# A nanobody against RelE, swap by swap

Our target was RelE, a bacterial toxin from a family known for cleaving messenger RNA on the ribosome. The site spanned a helix, neighboring strands and loops near the N-terminus. All the structures, and all the verdicts on binding drawn from them, were computed rather than measured.

The target sequence: MRHCRMIKFMKTKPITVVETSVFTRRADKILGEEGRKAVIDFLANNPLAGDEIPETGGVRKVRISARGKGKSGGARVIYYYLDDDMPLFALLIYGKDEQDDMTAEQKKIVSKLAASIKGSHRRRKVK

The starting nanobody: DVQLQASGGGSVQAGGSLRLSCVASQNLPSNVVHGWYRQVPGSQRERVALISERFIAFAGSVEGRFTISRDNAKNSIYLQMNNLKPEDSAVYYCRAGRSDDYWGQGTQVTVSS

Folding the sequences together gives this model.
Amino acid sequence: MRHCRMIKFMKTKPITVVETSVFTRRADKILGEEGRKAVIDFLANNPLAGDEIPETGGVRKVRISARGKGKSGGARVIYYYLDDDMPLFALLIYGKDEQDDMTAEQKKIVSKLAASIKGSHRRRKVK
Amino acid sequence: DVQLQASGGGSVQAGGSLRLSCVASQNLPSNVVHGWYRQVPGSQRERVALISERFIAFAGSVEGRFTISRDNAKNSIYLQMNNLKPEDSAVYYCRAGRSDDYWGQGTQVTVSS
């Protein structure tokens, strides 16, 4: 038998990613411009990579570490993803050396952003 | 087309370690993410760890205890699982890409308390 099972890469569109200004600035500082673009590509192709944060209505957190020559510190990316009918929103990023988890203020801000994004999407879908 | 084969599971006491291996039949496209998933009977499959050319990502429940690596020359990815807990008991699957329909045989990990 040549193979019992084969994996094919089905055609799927990478999801569009929208960055907040805070995410863009912080990602450039933590990862550099090339690193930020790589994180965006990673999320666009893997919207379910992060764990959903309870009670936020779709906000997710993923811990990433850059692969490369030499070890670098990790980062945590906070993003909102509901479904493939809307963009994924990259909301916040922080380095592992800066924080373990979001502060209460950050969580409040992120939850408000997620609620606003969800409200706008619902109006569009209902049309 | 890619075939993945997972191995390295077994039984271990809580606090112990295991190393899982996944061998791909060929190199994968650069835009494909490899990963480890796990499933307990009666539950949804859970993502454990992902690796791409540039990044590694972990589920929160295994962060700091598991590491993932890739050997491109051997078309292999590895999952090093340390400080294992009974809740880590599951069948572990390796996958390439976002395919929802391929699981392979998987490898059983059983952690005794």

Numbering runs sequentially along each chain, with no antibody scheme. A script chose the swaps, always in the nanobody and always on the running best.

## CDR2 and the target's helix

We began with p.Phe55Val in CDR2. The starting design had no reliable pose, so we could not say what the phenylalanine touched. In our computational screen, the swap was predicted to strengthen binding greatly. Val55 nestled against the target's Ala38, Val39, Phe42 and Ile64, a hydrophobic patch between helix and strand that probably suits a compact side chain better than a bulky ring. This became the running best.

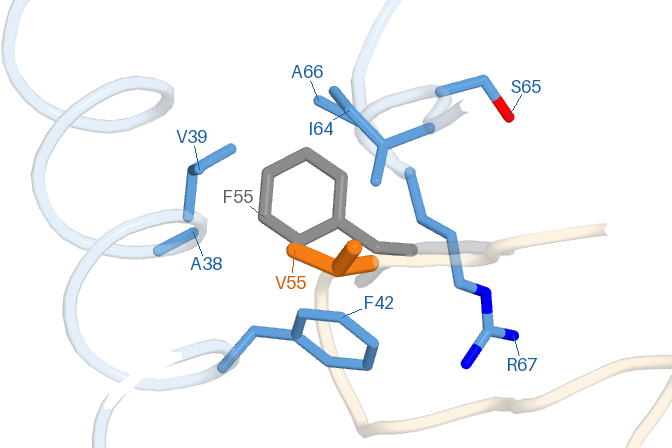
The swap p.Phe55Val near the target's Ala38, Val39, Phe42 and Ile64, with the old side chain gray, the new one orange and target residues blue. Dashes in these pictures mark polar contacts in a single prediction; the discussion ignores those that don't recur across predictions.

Next came p.Ser52Tyr, at a CDR2 serine that grazed the target's Phe42. Predicted binding trailed that of the running best. The tyrosine lay against the target's Asp41, Phe42 and Asn45, hydrogen-bonding to the last, but the nanobody's Val33 and Leu50 lost their packing on Phe42. Those losses may have outweighed the gains.

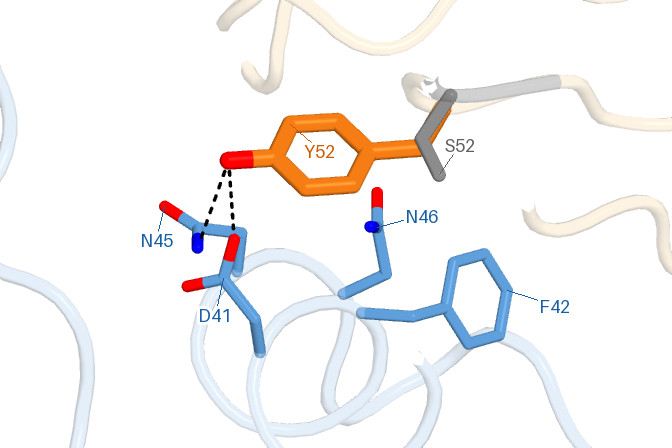
The swap p.Ser52Tyr beside the target's Asp41, Phe42 and Asn45.

We then paired p.Ser52Tyr with p.Val33Thr, at a CDR1 valine that rested on the target's Phe42 and Asn46. The prediction was favorable. Tyr52 made the same contacts as before, while Thr33 packed on Asn46 and hydrogen-bonded to it. Since tyrosine alone had fared worse, threonine made the difference in this pairing, probably by offering a hydroxyl to a polar neighbor while keeping valine's shape. Threonine alone was not tested. Both swaps joined Val55 in the running best.

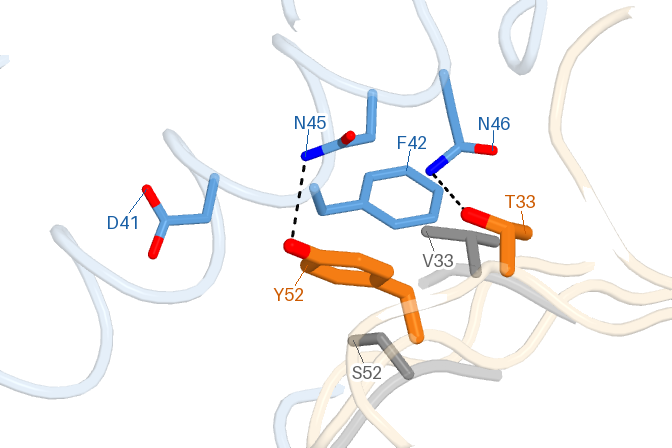
The swaps p.Ser52Tyr and p.Val33Thr near the target's Asp41, Phe42, Asn45 and Asn46.

The following trial combined p.Tyr52Trp, replacing that hydrogen-bonding tyrosine, with p.Arg98Phe, at a CDR3 arginine resting on the target's Pro47. The models indicated a large impairment. The pose shifted, Trp52 kept the packing but lost the bond to the target's Asn45, and Phe98 met its Lys11 and Asn45. The missing hydroxyl may have mattered, though either swap could have been responsible.

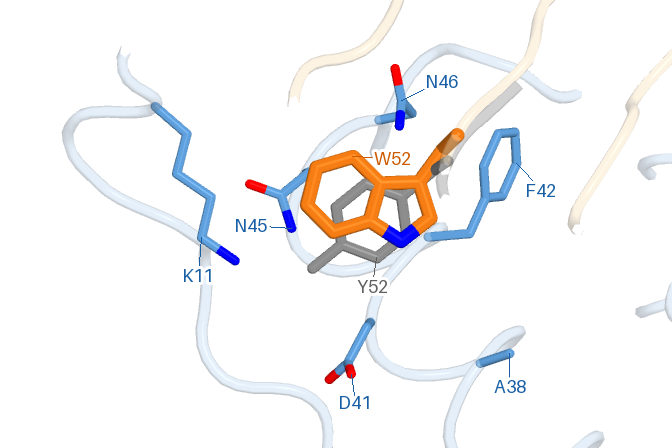
The swap p.Tyr52Trp beside the target's Asp41, Phe42 and Asn45.

With p.Arg54Gly, we changed a CDR2 residue that packed on the target's Ala38 and Arg67 and shared a backbone hydrogen bond with Arg67. Predicted affinity was compromised. Glycine only brushed the target's Ser65, Ala66 and Arg67, and the backbone bond disappeared. The arginine side chain may have helped hold the loop in place.

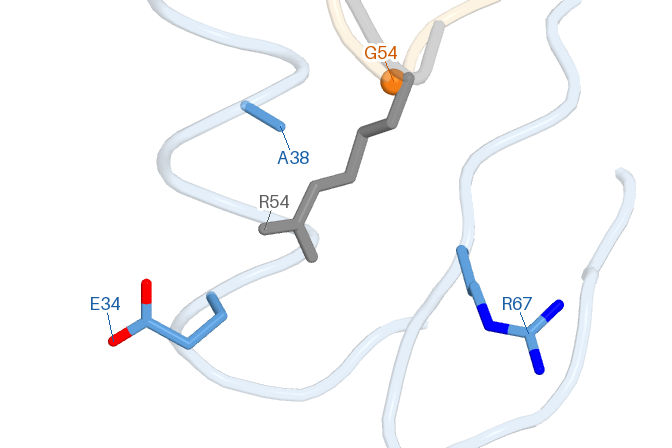
The swap p.Arg54Gly near the target's Glu34, Ala38 and Arg67.

## CDR3, CDR1 and the target's loops

The swap p.Arg98Pro removed the arginine that leaned on the target's Pro47. It was predicted to leave binding essentially unchanged. Proline met the target's Met10 instead, while the nanobody's Leu50 and Arg54 slipped off the target's Ala49 and Ala38, respectively. Apparently position 98 did not need a positive charge. We kept the running best, as we did after every tie.

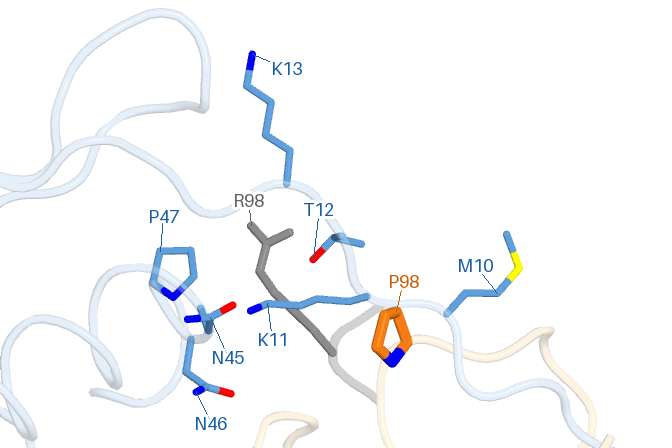
The swap p.Arg98Pro near the target's Met10 and Pro47.

Next door, p.Ser99Gly replaced a serine with no consistent target contact. Modelled binding resembled that of the running best. Glycine found no partner either, so there was probably little to gain or lose.

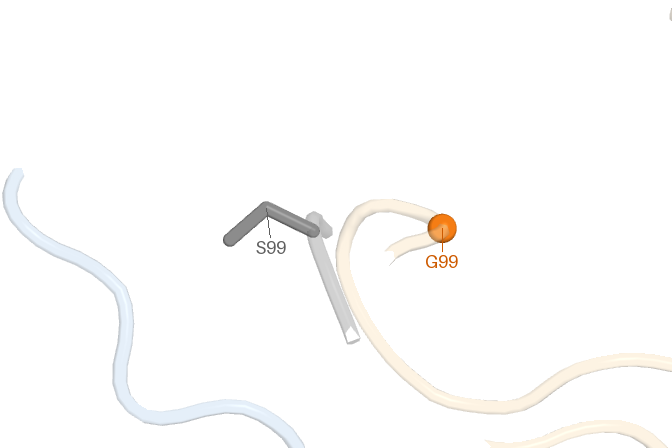
The swap p.Ser99Gly, with the old binder laid onto the new pose and no target residue close enough to draw.

We next combined p.Leu28Met, at a CDR1 leucine packed on the target's Phe9, with p.Arg98Ile, at the Pro47 contact. The pair had no clear predicted effect. Met28 only skimmed Phe9, Ile98 settled on the target's Thr12, and the nanobody's Arg54 gained a salt bridge to the target's Glu34. Small gains and losses may have cancelled.

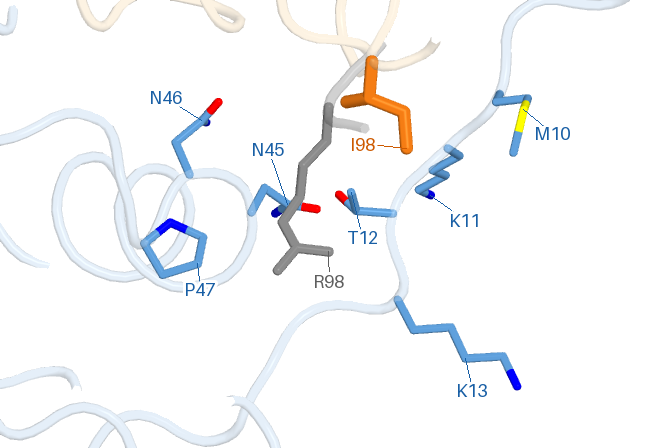
The swap p.Arg98Ile near the target's Thr12 and Pro47.

In p.Asn31His, the original CDR1 asparagine had only a glancing contact with the target's Lys11. By prediction, this was a probable wash. Histidine made no lasting contact, suggesting a peripheral position. The salt bridge from Arg54 to the target's Glu34 appeared again, without evident benefit.

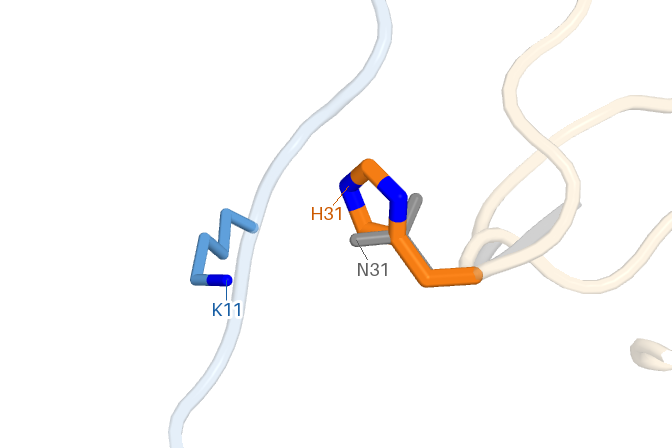
The swap p.Asn31His near the target's Lys11.

Then came p.Leu28Phe and p.Ala96Asp, both at residues packed on the target's Phe9. Predicted affinity was roughly conserved. The pose shifted, neither new residue held a contact, and the nanobody's Val2 and Pro29 also left Phe9. That packing seemed dispensable, at least in the shifted pose.

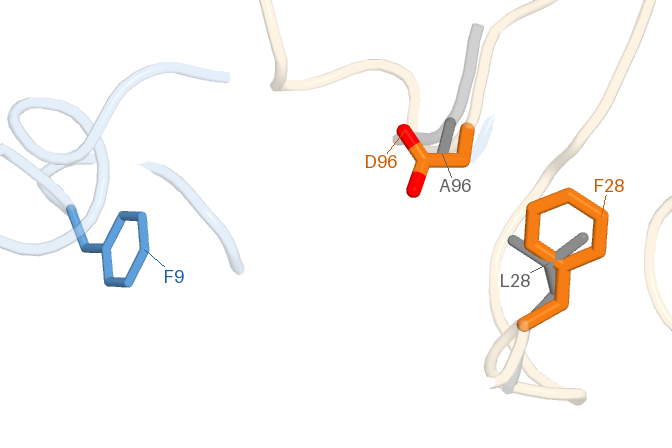
The swaps p.Ala96Asp and p.Leu28Phe near the target's Phe9.

## CDR2 along the helix and strand

We paired p.Arg54Pro, at the contact with the target's Ala38 and Arg67, with p.Arg98Gly, at the contact with its Pro47. The screen predicted weaker binding. Pro54 kept Ala38 but lost Arg67, backbone bond included, and Gly98 had no stable partner. The nanobody's Tyr102 gained the target's Lys8, while Leu50 left the target's Ala49. The lost bond echoed glycine at position 54, although this trial could not separate the swaps.

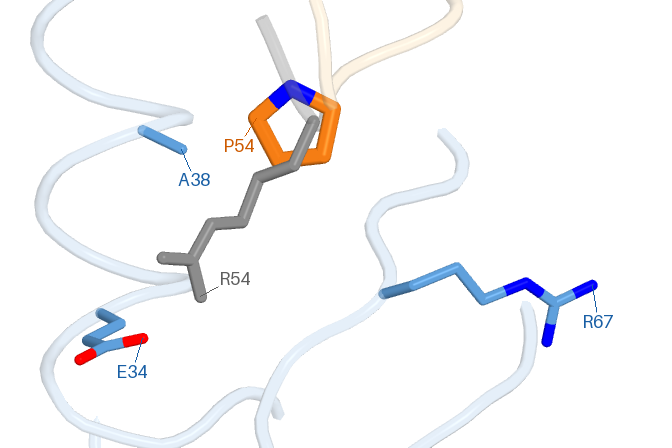
The swap p.Arg54Pro near the target's Glu34, Ala38 and Arg67.

Another trial joined p.Tyr52Val, at the ring lying on the target's Asp41, Phe42 and Asn45, with p.Arg98Lys, at the Pro47 contact. Predicted binding fell behind the running best. Val52 reached only Phe42, while Lys98 packed on Asn45 and hydrogen-bonded to its backbone. The nanobody's Leu50 and Val55 lost the target's Ala49 and Ile64, respectively. The lysine's new bond perhaps could not repay so much lost packing.

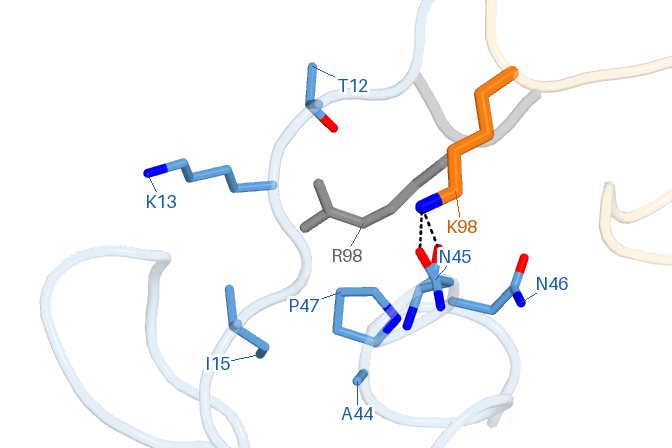
The swap p.Arg98Lys near the target's Asn45 and Pro47.

Next were p.Ile56Ala and p.Phe58Tyr. The old CDR2 residues made backbone hydrogen bonds with the target's Ser65 and Arg63, respectively, and Ile56 also packed on its Arg67. The computed effect was unfavorable. Both bonds survived, but alanine no longer reached Arg67. That lost packing was a plausible cause, though Tyr58 could also have contributed.

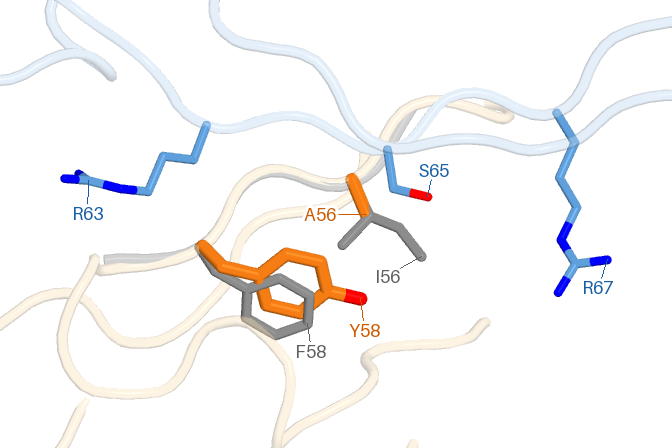
The swaps p.Ile56Ala and p.Phe58Tyr along the target's Arg63, Ser65 and Arg67.

We then introduced two acids: p.Arg54Glu, at the contact with the target's Ala38 and Arg67, and p.Tyr102Asp, at a CDR3 tyrosine resting on its Arg5. The models pointed to a severe impairment. Asp102 kept its packing and added a salt bridge to Arg5, but Glu54 retained only Ala38 and lost the backbone bond to Arg67. Repulsion from the target's nearby Glu34 may have added to the cost, though neither swap was isolated.

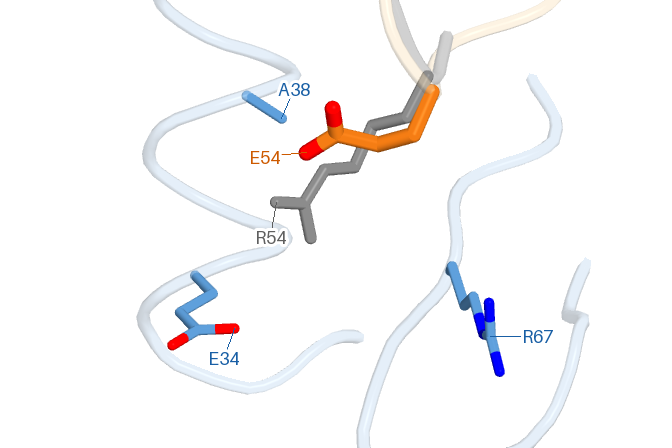
The swap p.Arg54Glu near the target's Glu34, Ala38 and Arg67.

The swaps p.Asn27Gly and p.Glu53Ser replaced residues that lightly touched the target's Phe9 and Arg67, respectively. Expected affinity was about the same. Neither replacement kept a contact, and the pose shifted. The nanobody's Val2 and Pro29 left Phe9 and Leu50 left the target's Ala49, while Arg54 formed a salt bridge to the target's Glu34. These lost contacts probably carried little weight.

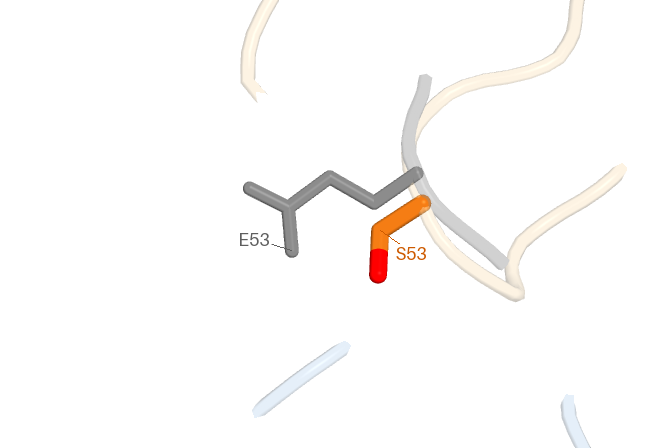
The swap p.Glu53Ser, with no target residue close enough to draw.

We also tried p.Phe58Asp, at the backbone bond to the target's Arg63, with p.Ala96Tyr, at an alanine packed on its Phe9. The pair was predicted to weaken binding. Asp58 kept the bond and added a salt bridge to Arg63, but the nanobody's Glu63 lost its own bridge and packing there. Tyr96 packed on Phe9 as the nanobody's Pro29 left it, and Arg54 gained packing and a hydrogen bond with the target's Glu34. The new salt bridge may merely have displaced an existing one, though the contacts did not settle which swap hurt.

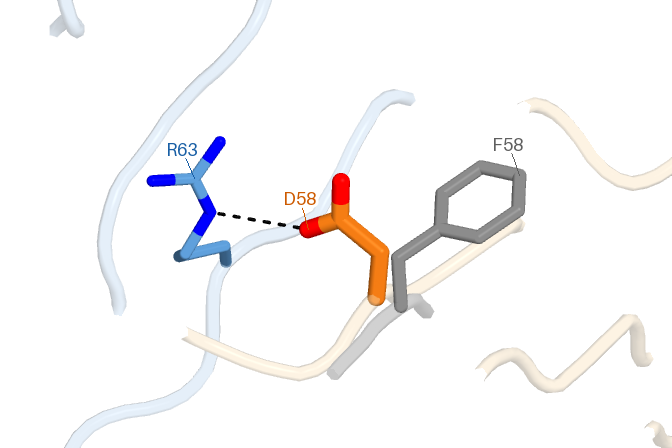
The swap p.Phe58Asp beside the target's Arg63.

## The whole interface

The best design overall came from the third trial and carried p.Val33Thr, p.Ser52Tyr and p.Phe55Val. Its predicted binding far surpassed that of the start, with moderate confidence in the modelled interface.

Its sequence: DVQLQASGGGSVQAGGSLRLSCVASQNLPSNVTHGWYRQVPGSQRERVALIYERVIAFAGSVEGRFTISRDNAKNSIYLQMNNLKPEDSAVYYCRAGRSDDYWGQGTQVTVSS

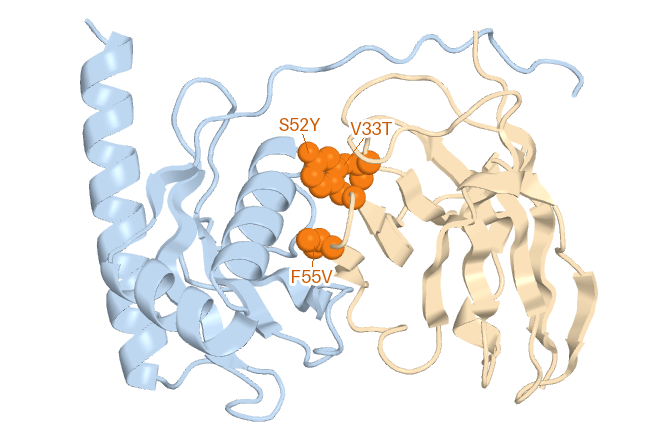
The final complex, with the target pale blue, the binder pale orange and the side chains that differ from the start as orange spheres.

So what did RelE want? The predictions favored a compact hydrophobic residue at nanobody position 55, against the target's Ala38, Phe42 and Ile64. They favored Tyr52 and Thr33 together, hydrogen-bonding to the target's Asn45 and Asn46. They also favored keeping Arg54, Ile56 and Phe58, whose backbones paired with the target's Arg67, Ser65 and Arg63. Nanobody positions 27, 28, 31, 53, 98 and 99 appeared more forgiving.

The predictions argued against phenylalanine at 55, tyrosine at 52 without threonine at 33, and replacing Arg54, since every variant there lost the backbone bond and fared worse. They gave no support to adding acids simply to meet the target's arginines: the new salt bridges formed, but in designs predicted to bind more weakly.